The target is an SMP-30/gluconolactonase/LRE family protein from Burkholderiales.

Target sequence: LHAMMGGVVTANGLAWSPDGGTAYWADTAAHQVRAFDFDAPSGQLSNARVFYPAASKPEGGAWGSEAPQTPPYGGRPDGAAVDSEGCYWSAQYEGGRLLRLSPTGEVLAEVATPALCPTMPCLGGPDLKTLFITTSRQGRSQAELAQYPGAGCVWAMRVEVAGVQVNVYRT

Starting minibinder sequence: MKRIYEAPLSDAAELIAQAEDQIEFVPIPQNKNEKLKYPSKDKEGRPVEVTSYLNEDGNLVMEVERL

Predicted starting complex, target first:
């Protein structure tokens, strides 16, 4: 598994701060991202805390937008990547957006994606400033796919803050 | 008003980084049967259409046309 230690970009938002002292994990069903202190020598996580609480998907709908084409639901945290400033990019599945969260969990940026279901961001390229975004169309309705014809596509965009060099060490 | 960029697919991130137009969203084709079009914006917010595909050599081609 030597190639896997690029594991900054995984399902359920598992990622580490640039210094390796903080681990993040998305609890997609609970609509939150948790943070932990990480002790690399022991591999232990401690001090679990809510890093970013997302609103749940209510049955009656806490509608977040007056616009008829915007989903009322902000999504749930899925895949993630951490950049060199320690900010956590979180894909909001079914929310049609990525969030860039500060190291304290505050939303610094919101990027509307060409699909309702972004799944995983990844920072790459020679300057680490190309953000690749996977998206899903699996199980999505015909109406959604008509609204988001780019669903399922891999997308790329430029960002201002570089990612962290990913080592393919762990096997 | 149409610019065409080409590079090996493995260099897609470098191609996008060096492109003069600085496109907001670029669709990335996954195989030679895909030719993807997306209405996007340049860094100044001006509308462009991006067409991306793989040519016979497997290189990513990104065509950027100002609308």

Every structure and outcome here is a computed prediction, not a laboratory measurement.

Trial 1 makes the mutation L36R in the binder's second strand, and it is expected to enhance affinity. The leucine only grazes the target's C153, whereas arginine rests against it and hydrogen bonds to the backbone of target P149. That bond probably outweighs the cost of bringing a positive charge near the target's R137. The variant becomes the incumbent, the best design so far and the one new mutations are made on.

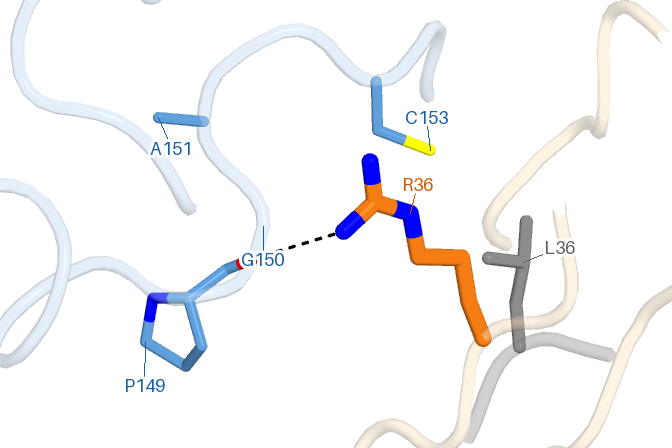
L36R beside target P149, G150, A151 and C153, with the old side chain in gray, the new one in orange and target residues in blue. Dashes in these pictures mark polar contacts in a single prediction; the discussion ignores those that don't recur across predictions.

Trial 2, Y38W on the same strand, is predicted to be deleterious. Tyrosine lies against the target's P114 and W155, and the larger tryptophan keeps both while reaching G150. Elsewhere, binder I28 loses touch with target F132, though these small shifts do not clearly explain the result. The incumbent keeps Y38.

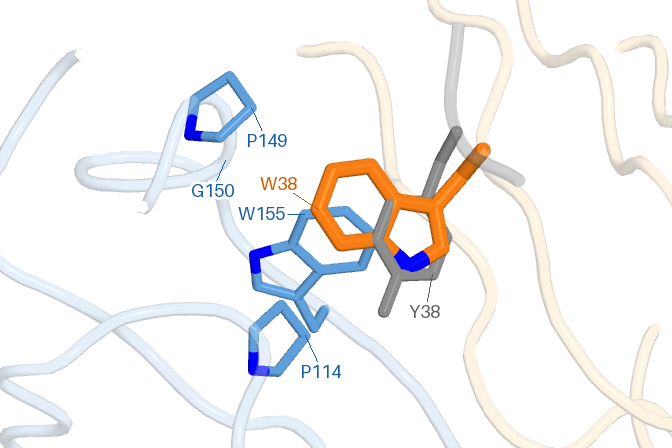
Y38W with target P114, P149, G150 and W155.

Trial 3 combines the loop mutations F25Y, P27N, I28L and E34D, giving a poorer predicted binder. Y25 adds a hydrogen bond to the backbone of target A112, and N27 adds one to that of V154. L28 keeps the isoleucine's contacts, while D34 gives up a faint touch on target C153. Binder Q30 and Y38 also come away from target V154 and P114, respectively. The new bonds may not repay the lost packing or the loss of proline's rigidity, but no single mutation can be blamed.

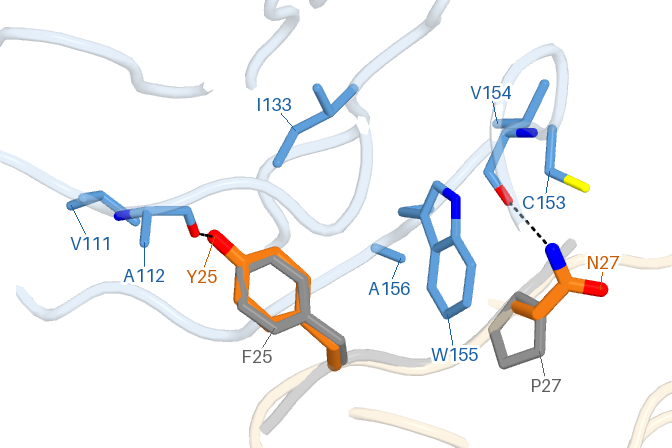
F25Y and P27N among target residues including A112, I133, V154 and W155.

With I16M and V26I, trial 4 is predicted to bind far more weakly. In the binder's first helix, I16 contacts the target's R158, and methionine extends that to T130, A156 and M157. In the loop, position 26 keeps its backbone hydrogen bond to target A156. The contacts offer no explanation for so large a drop, a reminder that touching more residues need not make a better design.

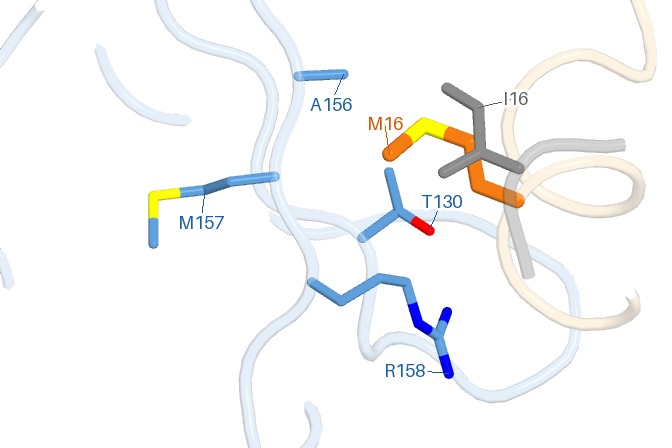
I16M with target T130, A156, M157 and R158.

Trial 5 pairs A13V with Y38H and is expected to reduce affinity sharply. In the incumbent, the helix residue A13 sits against target T130 and F132, and Y38 against target P114 and W155. The variant cannot be placed on the target with confidence. A branched valine may crowd a spot that suits alanine, or the smaller, more polar histidine may cover the target's rings poorly.

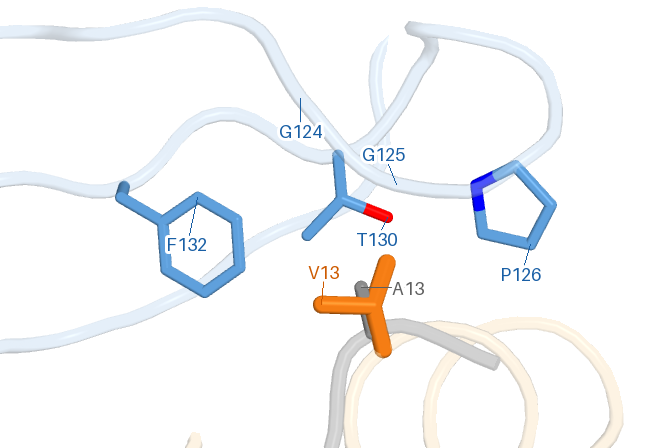
A13V near target G124, G125, P126, T130 and F132.

Trial 6 brings together A19I, E24H, V26L and Y38W, and the result is a better predicted binder. The mutated positions keep much the same roles. Position 19 has no lasting contact, 24 skims target A156 and M157, 26 holds its backbone bond to A156, and 38 lies against target P114 and W155.

The gain in contacts comes at binder F25, which now also meets the target's V111, T113 and I133, so a better seated phenyl ring may be the reason. Binder I28 again loses target F132, which suggests that contact is dispensable. Since Y38W alone was unfavorable, the benefit seems to depend on its companions. All four mutations enter the incumbent.

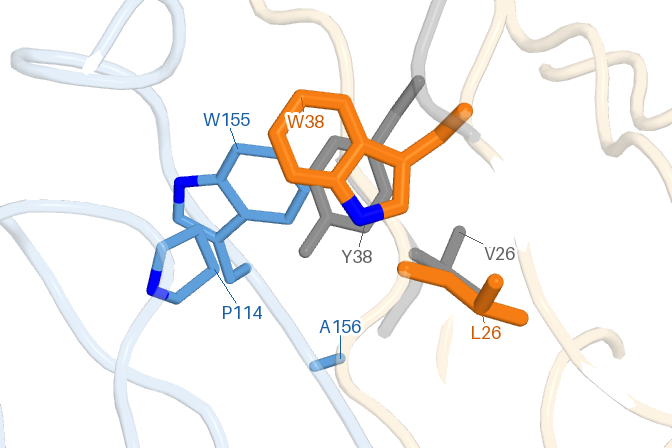
Y38W and V26L with target P114, W155 and A156.

In trial 7, E20I, H24Y, L26V and I28M are together predicted to be strongly deleterious. I20 gains a contact with target R158, Y24 remains marginal, and V26 adds packing against target A156. M28 keeps the backbone bond to target V154 but trades W155 for F132. Elsewhere, binder Q30 bonds to the backbone of target G152, and binder F25 loses target A156. The loop may sit less well, although the four mutations cannot be separated.

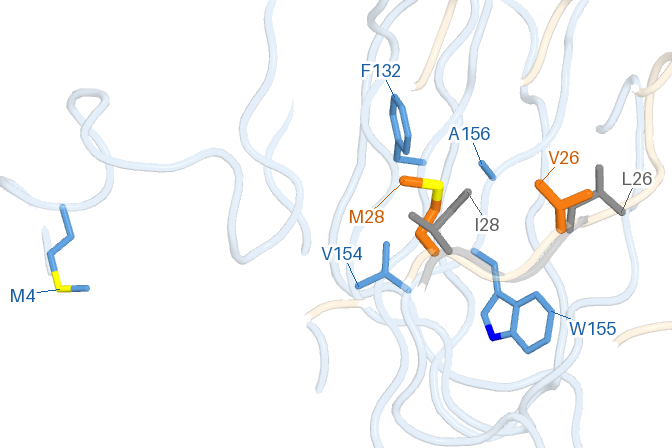
I28M and L26V with target F132, V154, W155 and A156.

Trial 8, I28M with Q30Y, is a much poorer predicted binder. Methionine keeps the isoleucine's partners and adds target F132, while tyrosine leans on target V154 as glutamine did. Binder I16 also gains F132, but binder A13, F25 and R36 lose target T130, A156 and W155, respectively. Both variants carrying M28 fare badly and separate F25 from A156. That hints that the longer side chain unsettles the loop, though it is never tested alone.

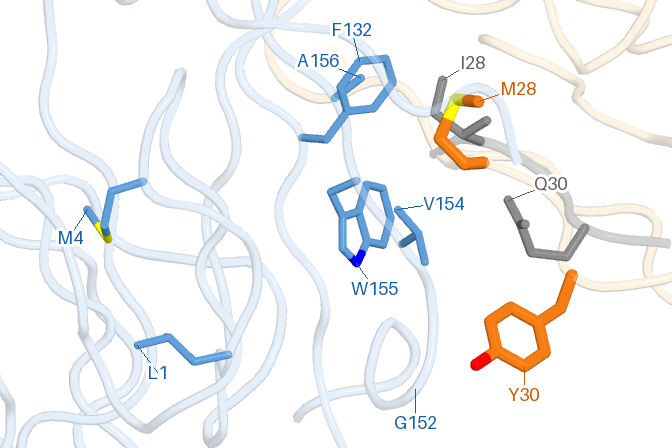
I28M and Q30Y among target residues including F132, G152, V154 and W155.

Trial 9 introduces I23R and is predicted to bind more tightly. The loop isoleucine hardly reaches target M157. With arginine there, position 23 forms a backbone-to-backbone hydrogen bond with target R158, and binder E20 also bonds to that residue's backbone. Replacing a little-used hydrophobic side chain with one comfortable in water may let the loop settle closer to the target strand. I23R is carried forward.

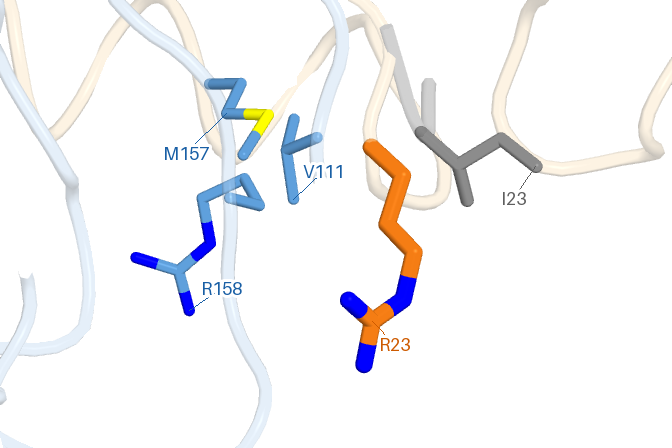
I23R with target V111, M157 and R158.

Trial 10, E14Q plus D57N, is predicted to be neutral. Each mutation turns an acid into its amide. In the helix, Q14 rests on target P126 as the glutamate did, and loop position 57 has no stable contact in either form. The incumbent stays.

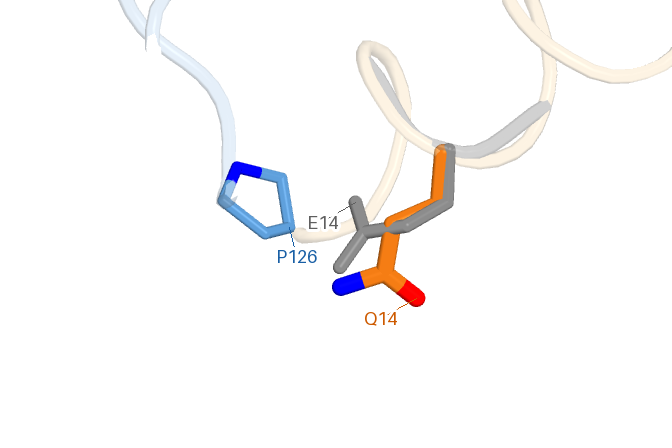
E14Q beside target P126.

Trial 11 reverses a charge in the binder's first strand with R3E, which is expected to reduce affinity greatly. R3 has no persistent contact with the target, yet the variant yields no reliable bound arrangement. The arginine may matter for the binder's own fold or charge balance, but the contacts cannot say.

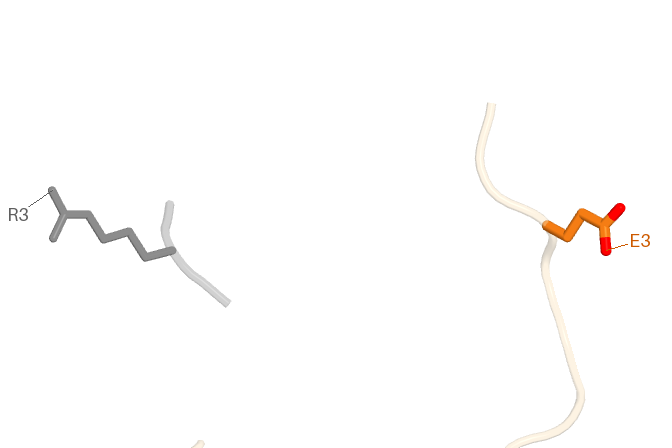
R3E, with the variant laid onto the earlier design's pose and no target residue close enough to draw.

E14Q on its own, in trial 12, gives a far poorer predicted binder. E14 lies against target P126 in the incumbent, while the variant's placement is uncertain. The same mutation was tolerated alongside D57N, so glutamine cannot simply be a bad fit here. Either D57N compensates or the prediction is sensitive to small changes.

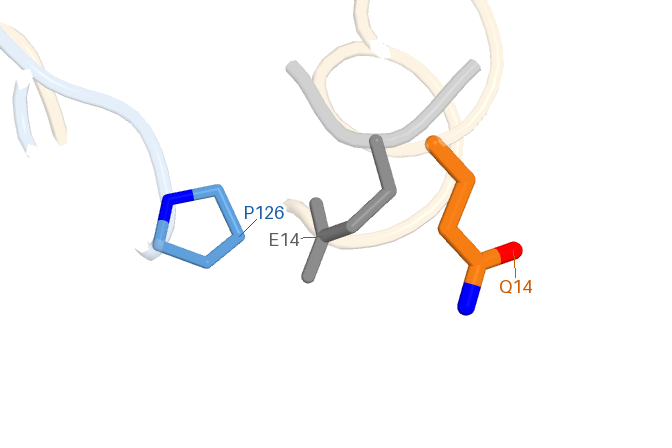
The E14Q side chains next to target P126.

Trial 13 puts A17R into the helix and is expected to leave affinity about the same. Both side chains contact target R158. There appears to be room for a long residue, even beside a like charge, but it finds no new partner and the incumbent keeps alanine.

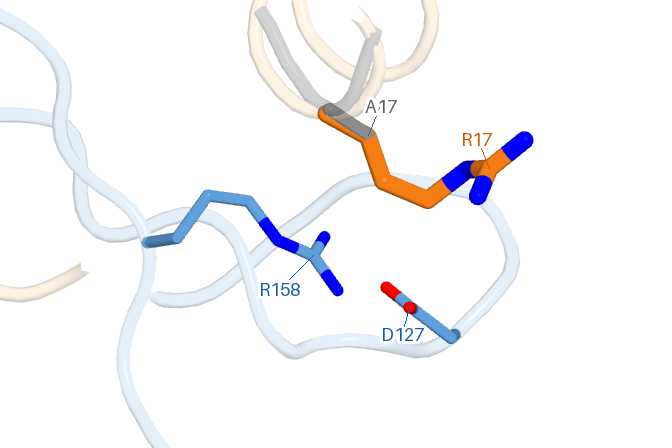
A17R with target D127 and R158.

N33D, in trial 14's predecessor and in the incumbent alike, is absent; this trial combines R3E and E14Q, and is predicted to bind much more weakly. Of the two original residues only E14 touches the target, at P126. As with each single mutation, no trustworthy complex emerges, so neither rescues the other.

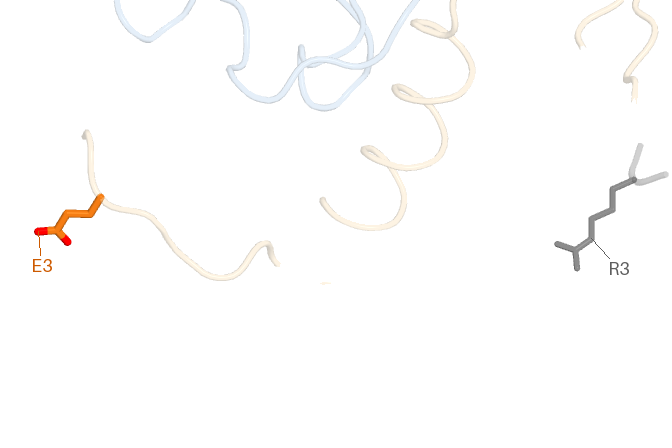
R3E in the double variant, laid onto the earlier design's pose with no target residue nearby.

Trial 15 tests N33D, which is predicted to be neutral. This loop position makes no sustained target contact as either asparagine or aspartate, so the added charge probably has little to act on. N33 stays.

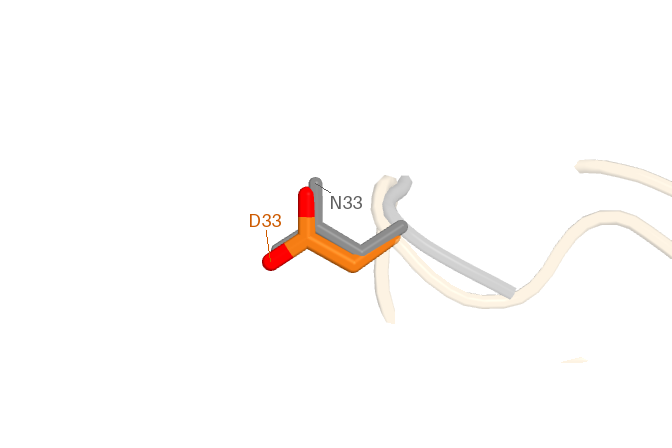
N33D, with no target residue within drawing range.

For trial 16, I16V and E34Q, the prediction is a large loss of affinity. In the incumbent, I16 contacts target R158 and E34 only brushes target C153. The variant has no dependable position on the target. Shortening the helix side chain is a plausible cause, but E34Q could contribute.

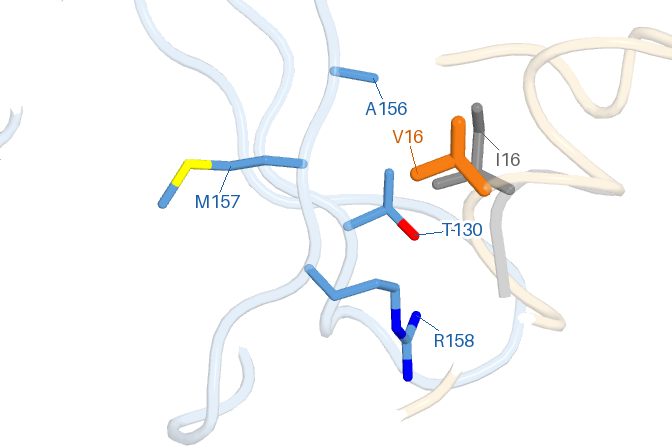
I16V with target T130, A156, M157 and R158.

Trial 17 makes two loop mutations, Q22I and K43I, and is predicted to be beneficial. Q22 lightly touches target R158 and E160, K43 has no stable contact, and neither isoleucine engages the target. The gains are in the helix, where the backbone of A13 hydrogen bonds to target T130 and I16 adds packing on target T130 and A156. Binder E20 meanwhile lets go of target R158. The effect seems indirect, perhaps a shift in how the helix sits, and both mutations are kept.

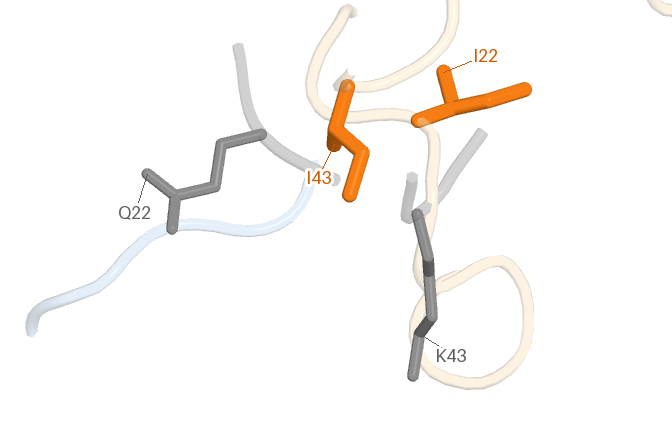
Q22I and K43I, with the old binder laid onto the new pose and no target residue close enough to draw.

The design from trial 17 is the best overall. It carries A19I, Q22I, I23R, E24H, V26L, L36R, Y38W and K43I, and is a far better predicted binder than the start, with a confidently modelled interface.

Final sequence: MKRIYEAPLSDAAELIAQIEDIRHFLPIPQNKNEKRKWPSKDIEGRPVEVTSYLNEDGNLVMEVERL

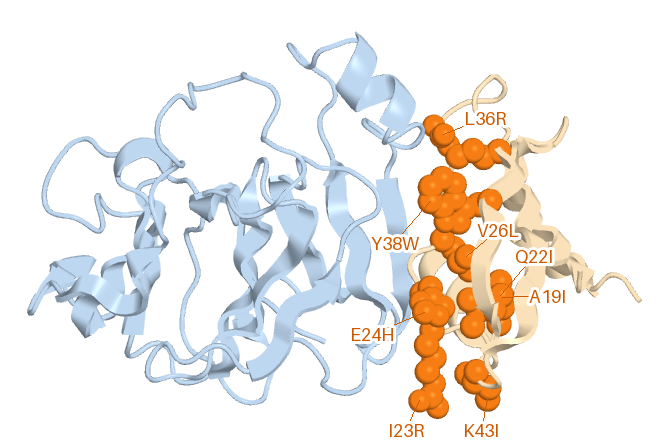
The whole final complex, with the target in pale blue, the binder in pale orange and side chains that differ from the start as orange spheres.

Against this target, the predictions favor a binder loop that runs along the target strand from V154 to R158. Binder L26 and I28 make backbone hydrogen bonds to target A156 and V154, and nonpolar side chains pack around them. Binder F25 fills a largely hydrophobic site that includes target V111, P114, I133, W155 and M157. Binder P27 lies on W155, I28 covers V154 to A156, and Q30 rests on V154.

The helix supplies a second surface, where the favored design has small alanines at 12 and 13 against target F132, E14 against target P126, and a branched hydrophobic I16 across target T130 and A156 to R158. Position 17 accepts alanine or arginine. On the second strand, a large aromatic residue at 38 covers target P114 and W155. Arginines at 23 and 36 are each predicted to help as single mutations: in the final model, R23 forms a salt bridge with target E160, and R36 bonds to the backbone of target P149.

The predictions argue against reversing the charge at binder position 3, and against making E14Q or Y38W in isolation. They also disfavor variants that enlarge A13, replace I16, put histidine at 38 or alter F25, P27 or I28, although that evidence comes from combined mutations. Extra contacts at a mutated residue are a poor guide, and the favored designs are those that keep both loop and helix well seated.